Editing a minibinder against a dienelactone hydrolase family protein

The target is a dienelactone hydrolase family protein from Flavobacteriaceae.

Target sequence: MAERLVILSDMLGSKSGLWITSYLGYLQQYYDIVYYDSQQLANIDVPIKTLENIEAAFMEGGIDTAVAHLLKKEDVSSHYLTFCAGGNIAWKAGRMGLPMKSLTAVSPLDLSAQTDMPDCPVKLVYGANDHYLRPSDEWIARLAVPTEVIPGFGHQLYSDEKIIQKICKDLLDSLLNRQYQKL

Starting minibinder: MSEAEKIYEELLEEAEKKATDYDPKDNKATFTLPNGHSITITLSSDDDDAYDILLSFFATILRFELSLKSQ

The two are predicted to dock like this:
């Protein structure tokens, strides 16, 4: 049986562009994949679809709605790869009992309200230029959450082909390492 | 039209033939690849072009698979 990977989109989902298909293309070799558009999970419905209005909808209840839907839809322990708001959804859902084998969250939105880790290995990935969303050194140290900061990139690093290949390689390496450590 | 665009259009037609489990209520489809792995995609329900986006995702994945076999 192939491993199972759940992918949660950024705030724009399918409208963010076709960069997600590179992740799907590389990762389908190793996983059965379930991809969710985070707006669909969050029931985002704003009259004027600006980034500001969409972000406000996520922060004003959309993340909590998406957590509730994800908990209802997913009951099999799976690996998670998330982008932007998707990371906030998965982190909070994990704290509420979502069964996760691992979480790789690329450019999640502000996590400073989170005081405890999900019960799984977690890795955060940020671009160095993602100044306002990147967690403080104090928060990282307090939670002991592994965090990689990549020079030369901003919030949308996950759409760059070199970063896509790096993240996909790192996911595979982590999967093999976890298997070797399992008793 | 470039050769790459012609190949992509052919992959879109193949993806449409294989899109058998489309659920329009959730804009959800499952594709089983020749290697036996599956991909389930769920898109926003307020998007009129969600089916075309699903097909483009699957066509792009078929292109990756064909590229891997040619190596």
């Amino acid at each position: 049986m192939a491993e199972r990977l759940v992918i949660l989109s950024d705030m724009l989902g399918s409208k963010s562009g076709l960069w997600i298909t590179s992740y799907l293309g590389y990762l389908q070799q190793y996983y059965d994949i379930v991809y969710y558009d985070s707006q669909q999970l969050a029931n985002i419905d704003v009259p004027i679809k600006t980034l500001e209005n969409i972000e406000a909808a996520f922060m004003e209840g959309g993340i909590d709605t998406a957590v509730a839907h994800l908990l209802k839809k997913e009951d099999v322990s799976s690996h998670y790869l998330t982008f932007c708001a998707g990371g906030n959804i998965a982190w909070k859902a994990g704290r509420m009992g979502l069964p996760m084998k691992s979480l790789t969250a690329v450019s999640p939105l502000d996590l400073s309200a989170q005081t405890d880790m999900p019960d799984c290995p977690v890795k955060l990935v940020y671009g160095a230029n993602d100044h306002y969303l990147r967690p403080s050194d104090e928060w990282i140290a307090r939670l002991a959450v592994p965090t990689e900061v990549i020079p030369g990139f901003g919030h949308q690093l996950y759409s760059d082909e070199k970063i896509i290949q790096k993240i996909c390689k790192d996911l595979l390496d982590s999967l093999l390492n976890r298997q070797y450590q399992k008793l | 039209m470039s050769e790459a665009e012609k190949i992509y259009e052919e992959l879109l037609e193949e993806a449409e033939k294989k899109a058998t489990d489309y659920d329009p209520k959730d804009n959800k489809a499952t594709f089983t690849l020749p290697n036996g792995h599956s991909i389930t995609i769920t898109l926003s329900s307020d998007d009129d072009d969600a089916y075309d986006i699903l097909l483009s995702f699957f066509a792009t994945i078929l292109r990756f698979e064909l590229s891997l076999k040619s190596q």

Every structure and every change in binding described here is computed, not measured.

Trial 1 makes the edit I61T in the binder's second helix, and the design ranks about the same as the start. I61 packs against the target's L24, and the smaller, more polar threonine keeps that contact. Elsewhere, the binder's I39 loses its contact with the target's I33. The edit is not kept.

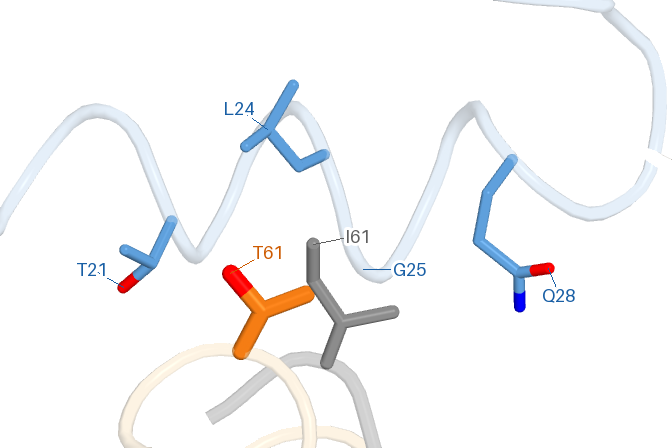
I61T near the target's T21, L24, G25 and Q28, with the old side chain in gray, the new one in orange and target residues in blue. Throughout, dashed lines are the polar contacts of just the one model drawn; the description keeps to bonds found in a majority of the models.

Trial 2 tries I61Y/L68F, both in the second helix, and the pair is predicted to be neutral. Y61 reaches beyond the target's L24 to G25 and Q28, and F68 rests on the target's Y26, whereas L68 only grazed Q29. The binder's T60 picks up the target's L18 as F57 lets go of it, and the binder also loses its I39 contact with I33 and its D47 salt bridge to K15. Gains and losses may cancel. The starting design stays the best so far.

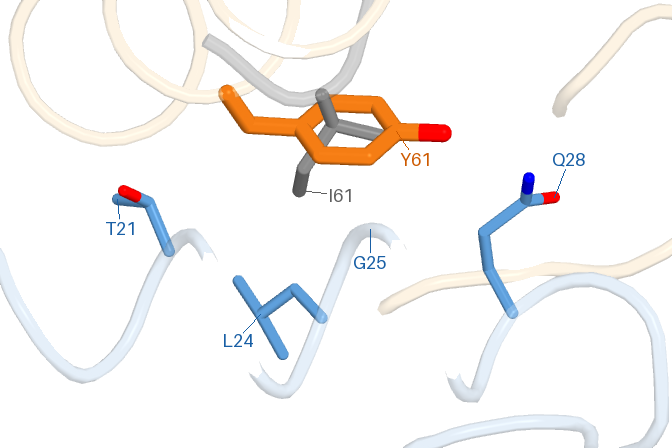
I61Y with the target's T21, L24, G25 and Q28.

With N27G/E65I in trial 3, the modelled interaction gets stronger. Binder position 27, in a loop, has no steady contact with the target before or after. In the second helix, E65 has none either, but I65 packs against the target's Q28, and the binder's L68 now lies on the target's Y26. The binder gives up the I39 contact with I33 and a salt bridge from D46 to the target's K49. Replacing a charge with a hydrophobic group at the helical contact is a plausible cause, though an effect of the glycine cannot be excluded. Both edits are carried forward.

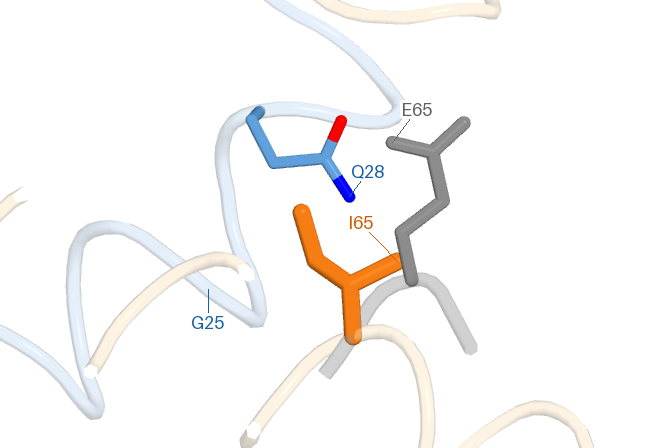
E65I beside the target's G25 and Q28.

Trial 4 introduces L43F/L68V and ranks worse than the best design so far. L43, in the loop after the binder's second strand, packs on the target's S14. F43 loses this and instead hydrogen-bonds through its backbone to the target's Q40. The binder's adjacent T42 loses its backbone pairing with the target's D37, while gaining a hydrogen bond to the backbone of Y35. V68, shorter than leucine, no longer reaches the target's Y26. Either edit could be responsible, and both are dropped.

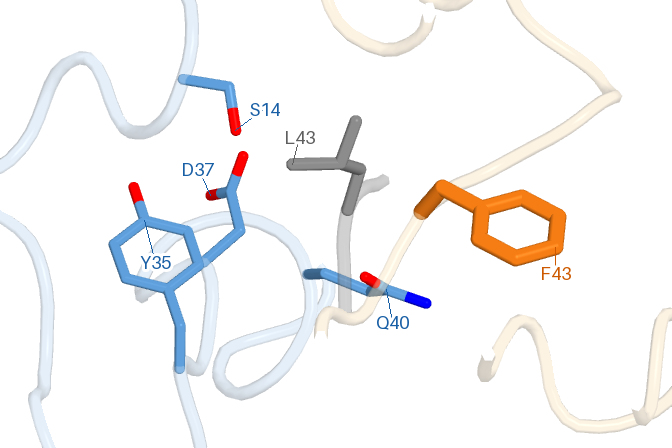
L43F among the target's S14, Y35, D37 and Q40.

Trial 5 changes L43Q alone, and the result is expected to be a weaker binder. Q43 still packs on the target's S14, adds a hydrogen bond to it, and bonds through its backbone to the target's Q40. The contacts alone do not explain the decline. Possibly the new bonds fail to repay the cost of taking a polar amide out of water. Leucine stays.

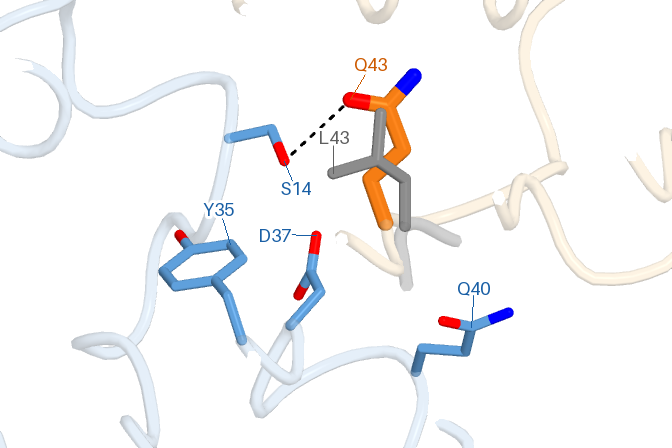
L43Q with the target's S14, Y35, D37 and Q40.

In trial 6, F57A makes the modelled interaction much weaker. From the second helix, F57 covers the target's I20 and T21, while alanine only brushes T21. A new contact between the binder's I39 and the target's L24 does not compensate. Cutting the side chain to a methyl group probably leaves hydrophobic space unfilled, and the edit is discarded.

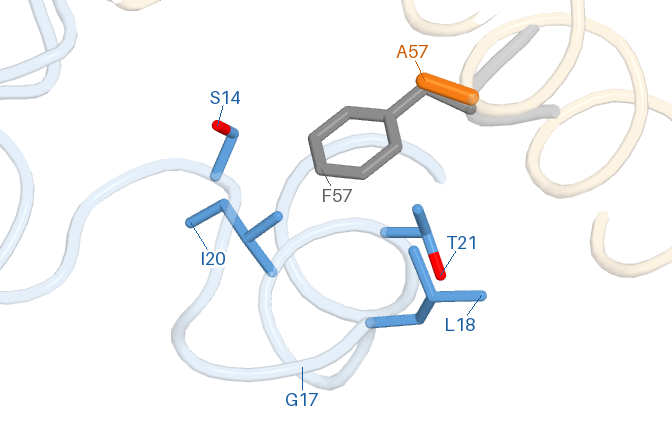
F57A facing the target's S14, G17, L18, I20 and T21.

Trial 7 combines I61S/I65A, which is predicted to be strongly deleterious. In the best design so far, I61 packs on the target's T21 and L24. Serine keeps L24 and hydrogen-bonds to the backbone of T21. A65 makes only glancing contact with the target's G25 and Q28, where I65 packed against Q28. Stripping nonpolar surface from successive helical turns likely costs more than the hydrogen bond returns, although the share of each edit is unknown. Neither is kept.

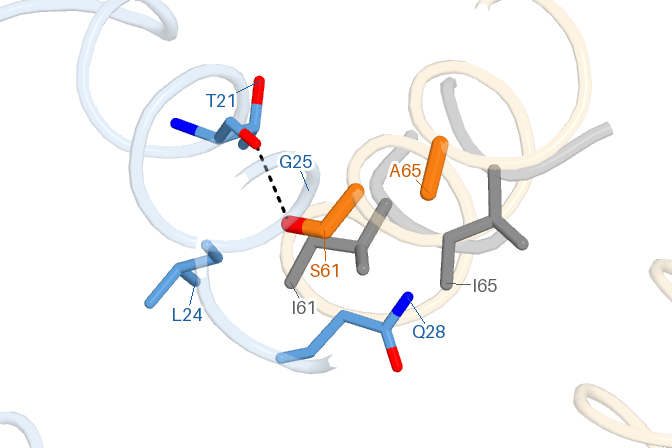
I61S/I65A opposite the target's T21, L24, G25 and Q28.

Trial 8 places I39M/I41D in the binder's second strand, and the design ranks far worse. Beforehand, I39 packs on the target's Q28 and I41 lightly touches the target's Y35. The variant cannot be placed on the target with confidence, so its contacts are unknown. A charge on the hydrophobic face of this strand could disturb the fold or the interface, but the methionine may also contribute. Both isoleucines remain.

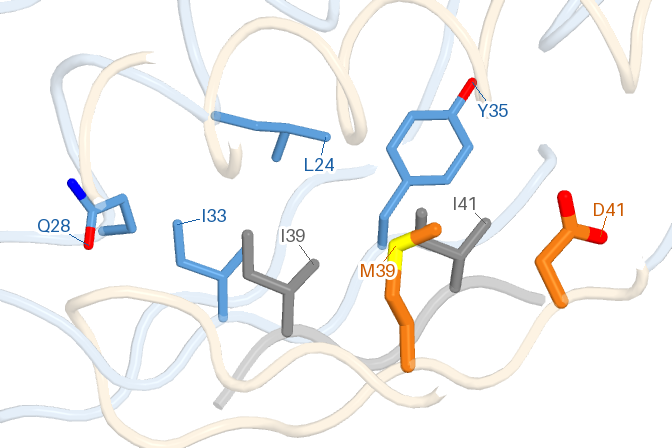
I39M/I41D laid onto the earlier design's pose, with the target's L24, Q28, I33 and Y35.

Trial 9 makes I61T again, now on the design carrying N27G/E65I, and it is predicted to be beneficial. T61 holds the target's L24 and gives up T21, while the binder's I39 gains L24 and its I65 gains the target's G25. A compact, branched side chain may let these neighbours settle closer. Since the same edit was neutral in trial 1, its value appears to depend on the surrounding residues, perhaps I65. T61 joins the best design so far.

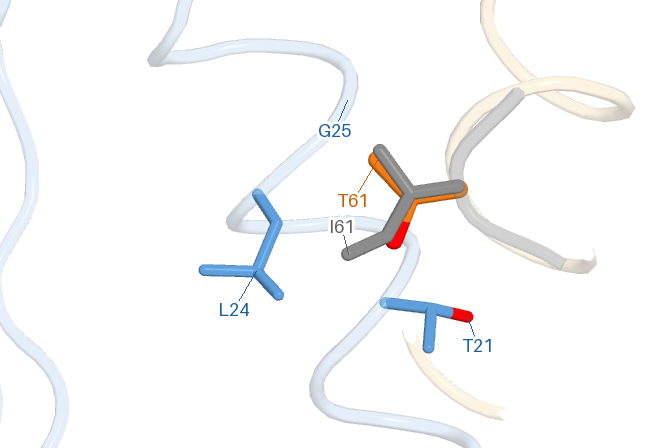
I61T next to the target's T21, L24 and G25.

For trial 10, I39L/F57Y leaves the modelled interaction about unchanged. L39 keeps the target's L24 and trades Q28 for I33. F57 at this stage contacts the target's L18, I20, T21 and Y35, and tyrosine retains all but T21. The binder's N35 gains a hydrogen bond to the backbone of the target's Q28, while its H37 loses one to the backbone of Q29 and its I65 leaves G25. These conservative swaps seem only to redistribute contacts, and they are not adopted.

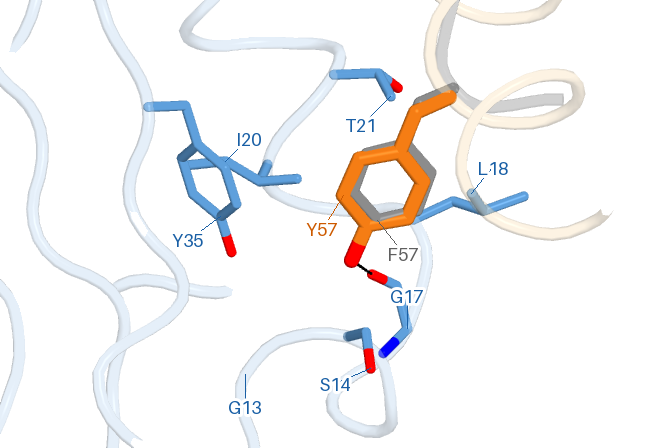
F57Y with the target's L18, I20, T21, Y35 and nearby residues.

Trial 11, I39F/D47E, gives a design expected to be a much weaker binder. F39 keeps the target's L24 and Q28 and adds I33, and E47, in a binder loop, preserves the salt bridge that D47 makes with the target's K15. The backbones of the binder's D26 and L43 also gain hydrogen bonds to the target's Q40. These contacts do not account for the drop. The ring might crowd the space between strand and helix, but the edits are not tested separately. Both are set aside.

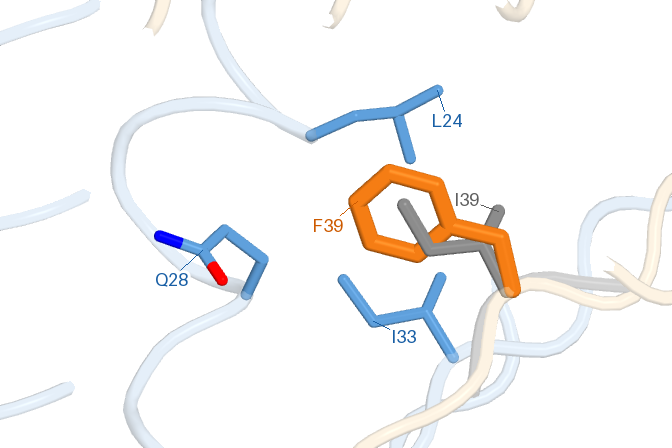
I39F against the target's L24, Q28 and I33.

G36V, in trial 12, ranks far worse. G36 begins the binder's second strand and just grazes the target's D32, and valine similarly grazes Q28. The neighbouring binder residue H37 loses its hydrogen bond to the backbone of the target's Q28. Glycine allows backbone angles that valine resists, so it may be needed to turn the chain and position H37. It is retained.

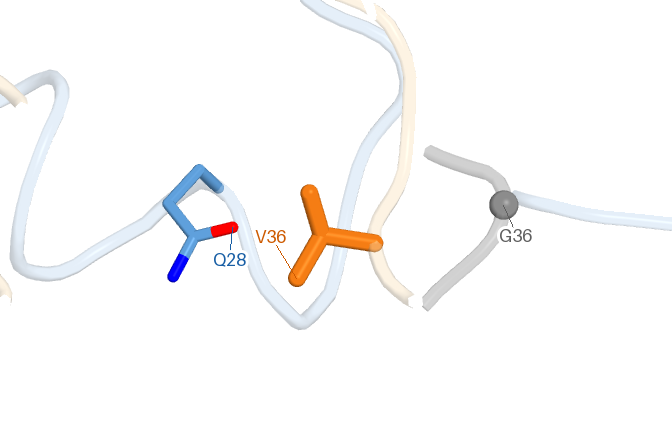
G36V near the target's Q28.

Trial 13 applies L33F/F64H, and the modelled interaction gets weaker. F33, in the binder's first strand, packs on the target's Q28 as leucine did. H64, in the second helix, covers the same S22, G25 and Y26 of the target as phenylalanine, and the binder's I39 regains the target's I33. No lost contact explains the result. Histidine may be too polar for this patch, or F33 too bulky. The pair is not carried forward.

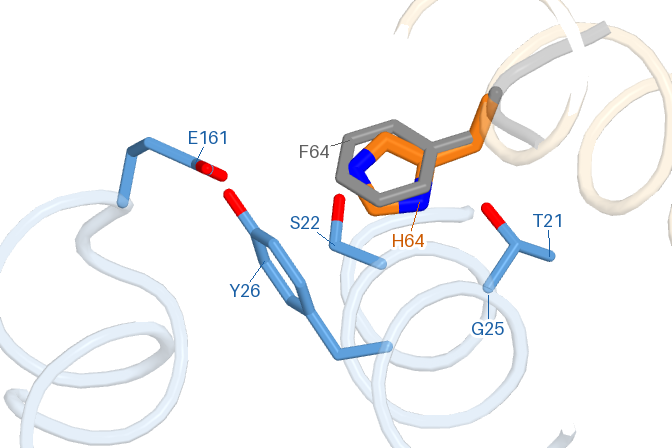
F64H with the target's T21, S22, G25, Y26 and E161.

In trial 14, S44N/F57I ranks better. In the loop after the second strand, S44 makes a backbone hydrogen bond to the target's D37, whereas N44 only skims D37, Q39 and Q40. I57 lightly touches the target's L18, T21 and L24, in place of the ring's packing on L18, I20, T21 and Y35. The contacts offer no explanation for the gain, and neither edit can be credited alone. Taken with trials 6 and 10, this suggests that position 57 needs hydrophobic bulk but not necessarily a ring. Both edits are kept.

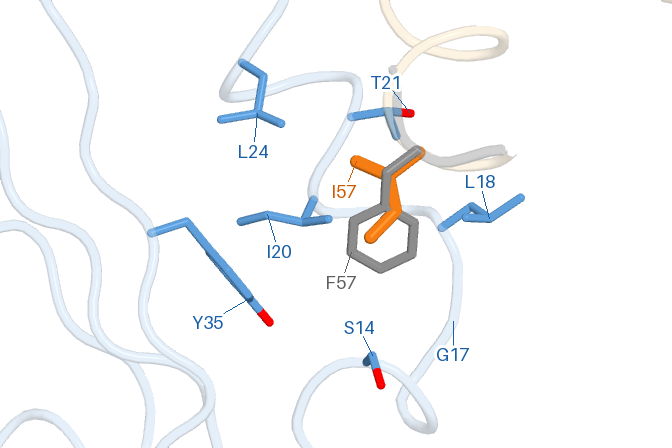
F57I facing the target's L18, I20, T21, L24, Y35 and nearby residues.

Trial 15 makes D49A, which is predicted to be strongly deleterious. D49, in the loop before the second helix, has only slight contact with the target's K15, and alanine has no steady contact at all. The binder's L43 also comes off the target's S14. The aspartate may attract the lysine from a distance or help hold the loop in shape, so a light contact need not be dispensable. D49 stays.

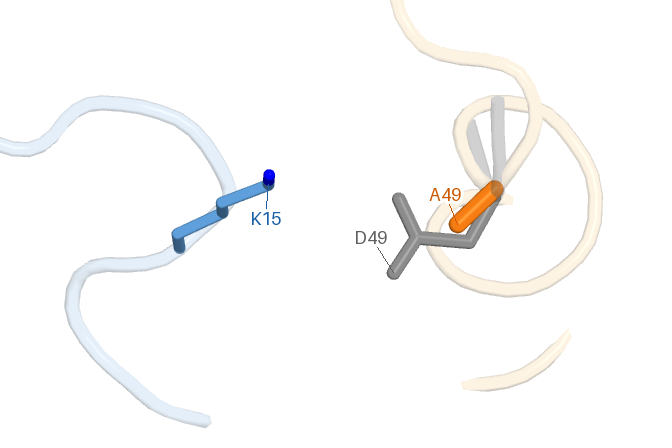
D49A near the target's K15.

The best design overall is the one from trial 14, carrying N27G/S44N/F57I/I61T/E65I. It ranks far better than the start, and its interface is predicted with confidence.

Final minibinder: MSEAEKIYEELLEEAEKKATDYDPKDGKATFTLPNGHSITITLNSDDDDAYDILLSIFATTLRFILSLKSQ

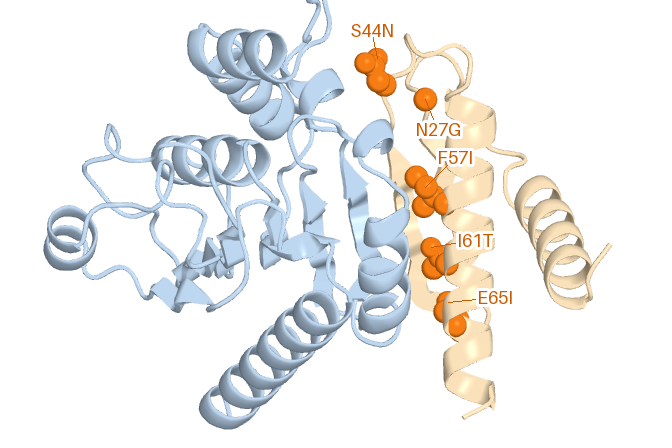
The final complex, with the target in pale blue, the binder in pale orange and the side chains that differ from the start as orange spheres.

The predictions favor a binder that pairs a strand with the target's strand and lays a helix over the helical surface beside it. The binder's S38, T40 and T42 make backbone hydrogen bonds along the target's D32 to D37, while L33, N35 and H37 gather around the target's Q28. Glycine is preferred to valine at binder position 36. Aliphatic side chains suit 39, over the target's L24 and Q28, and 41, over Y35, and leucine does best at 43, against S14 and Y35.

On the binder's helix, I53 meets the target's K15 and T60 meets T21. The models favor a substantial hydrophobic residue at 57, threonine at 61 on L24 once N27G/E65I is in place, phenylalanine at 64 over S22, G25 and Y26, isoleucine at 65 on Q28, and leucine at 68 on Y26. Aspartate is worth keeping at 49, near the target's K15. The clearest edits to avoid are alanine at 49 or 57, valine at 36 and glutamine at 43. Shrinking 61 and 65 together, a charge at 41, rings at 33, 39 or 43, histidine at 64 and valine at 68 are also suspect, though each appears only in a paired edit.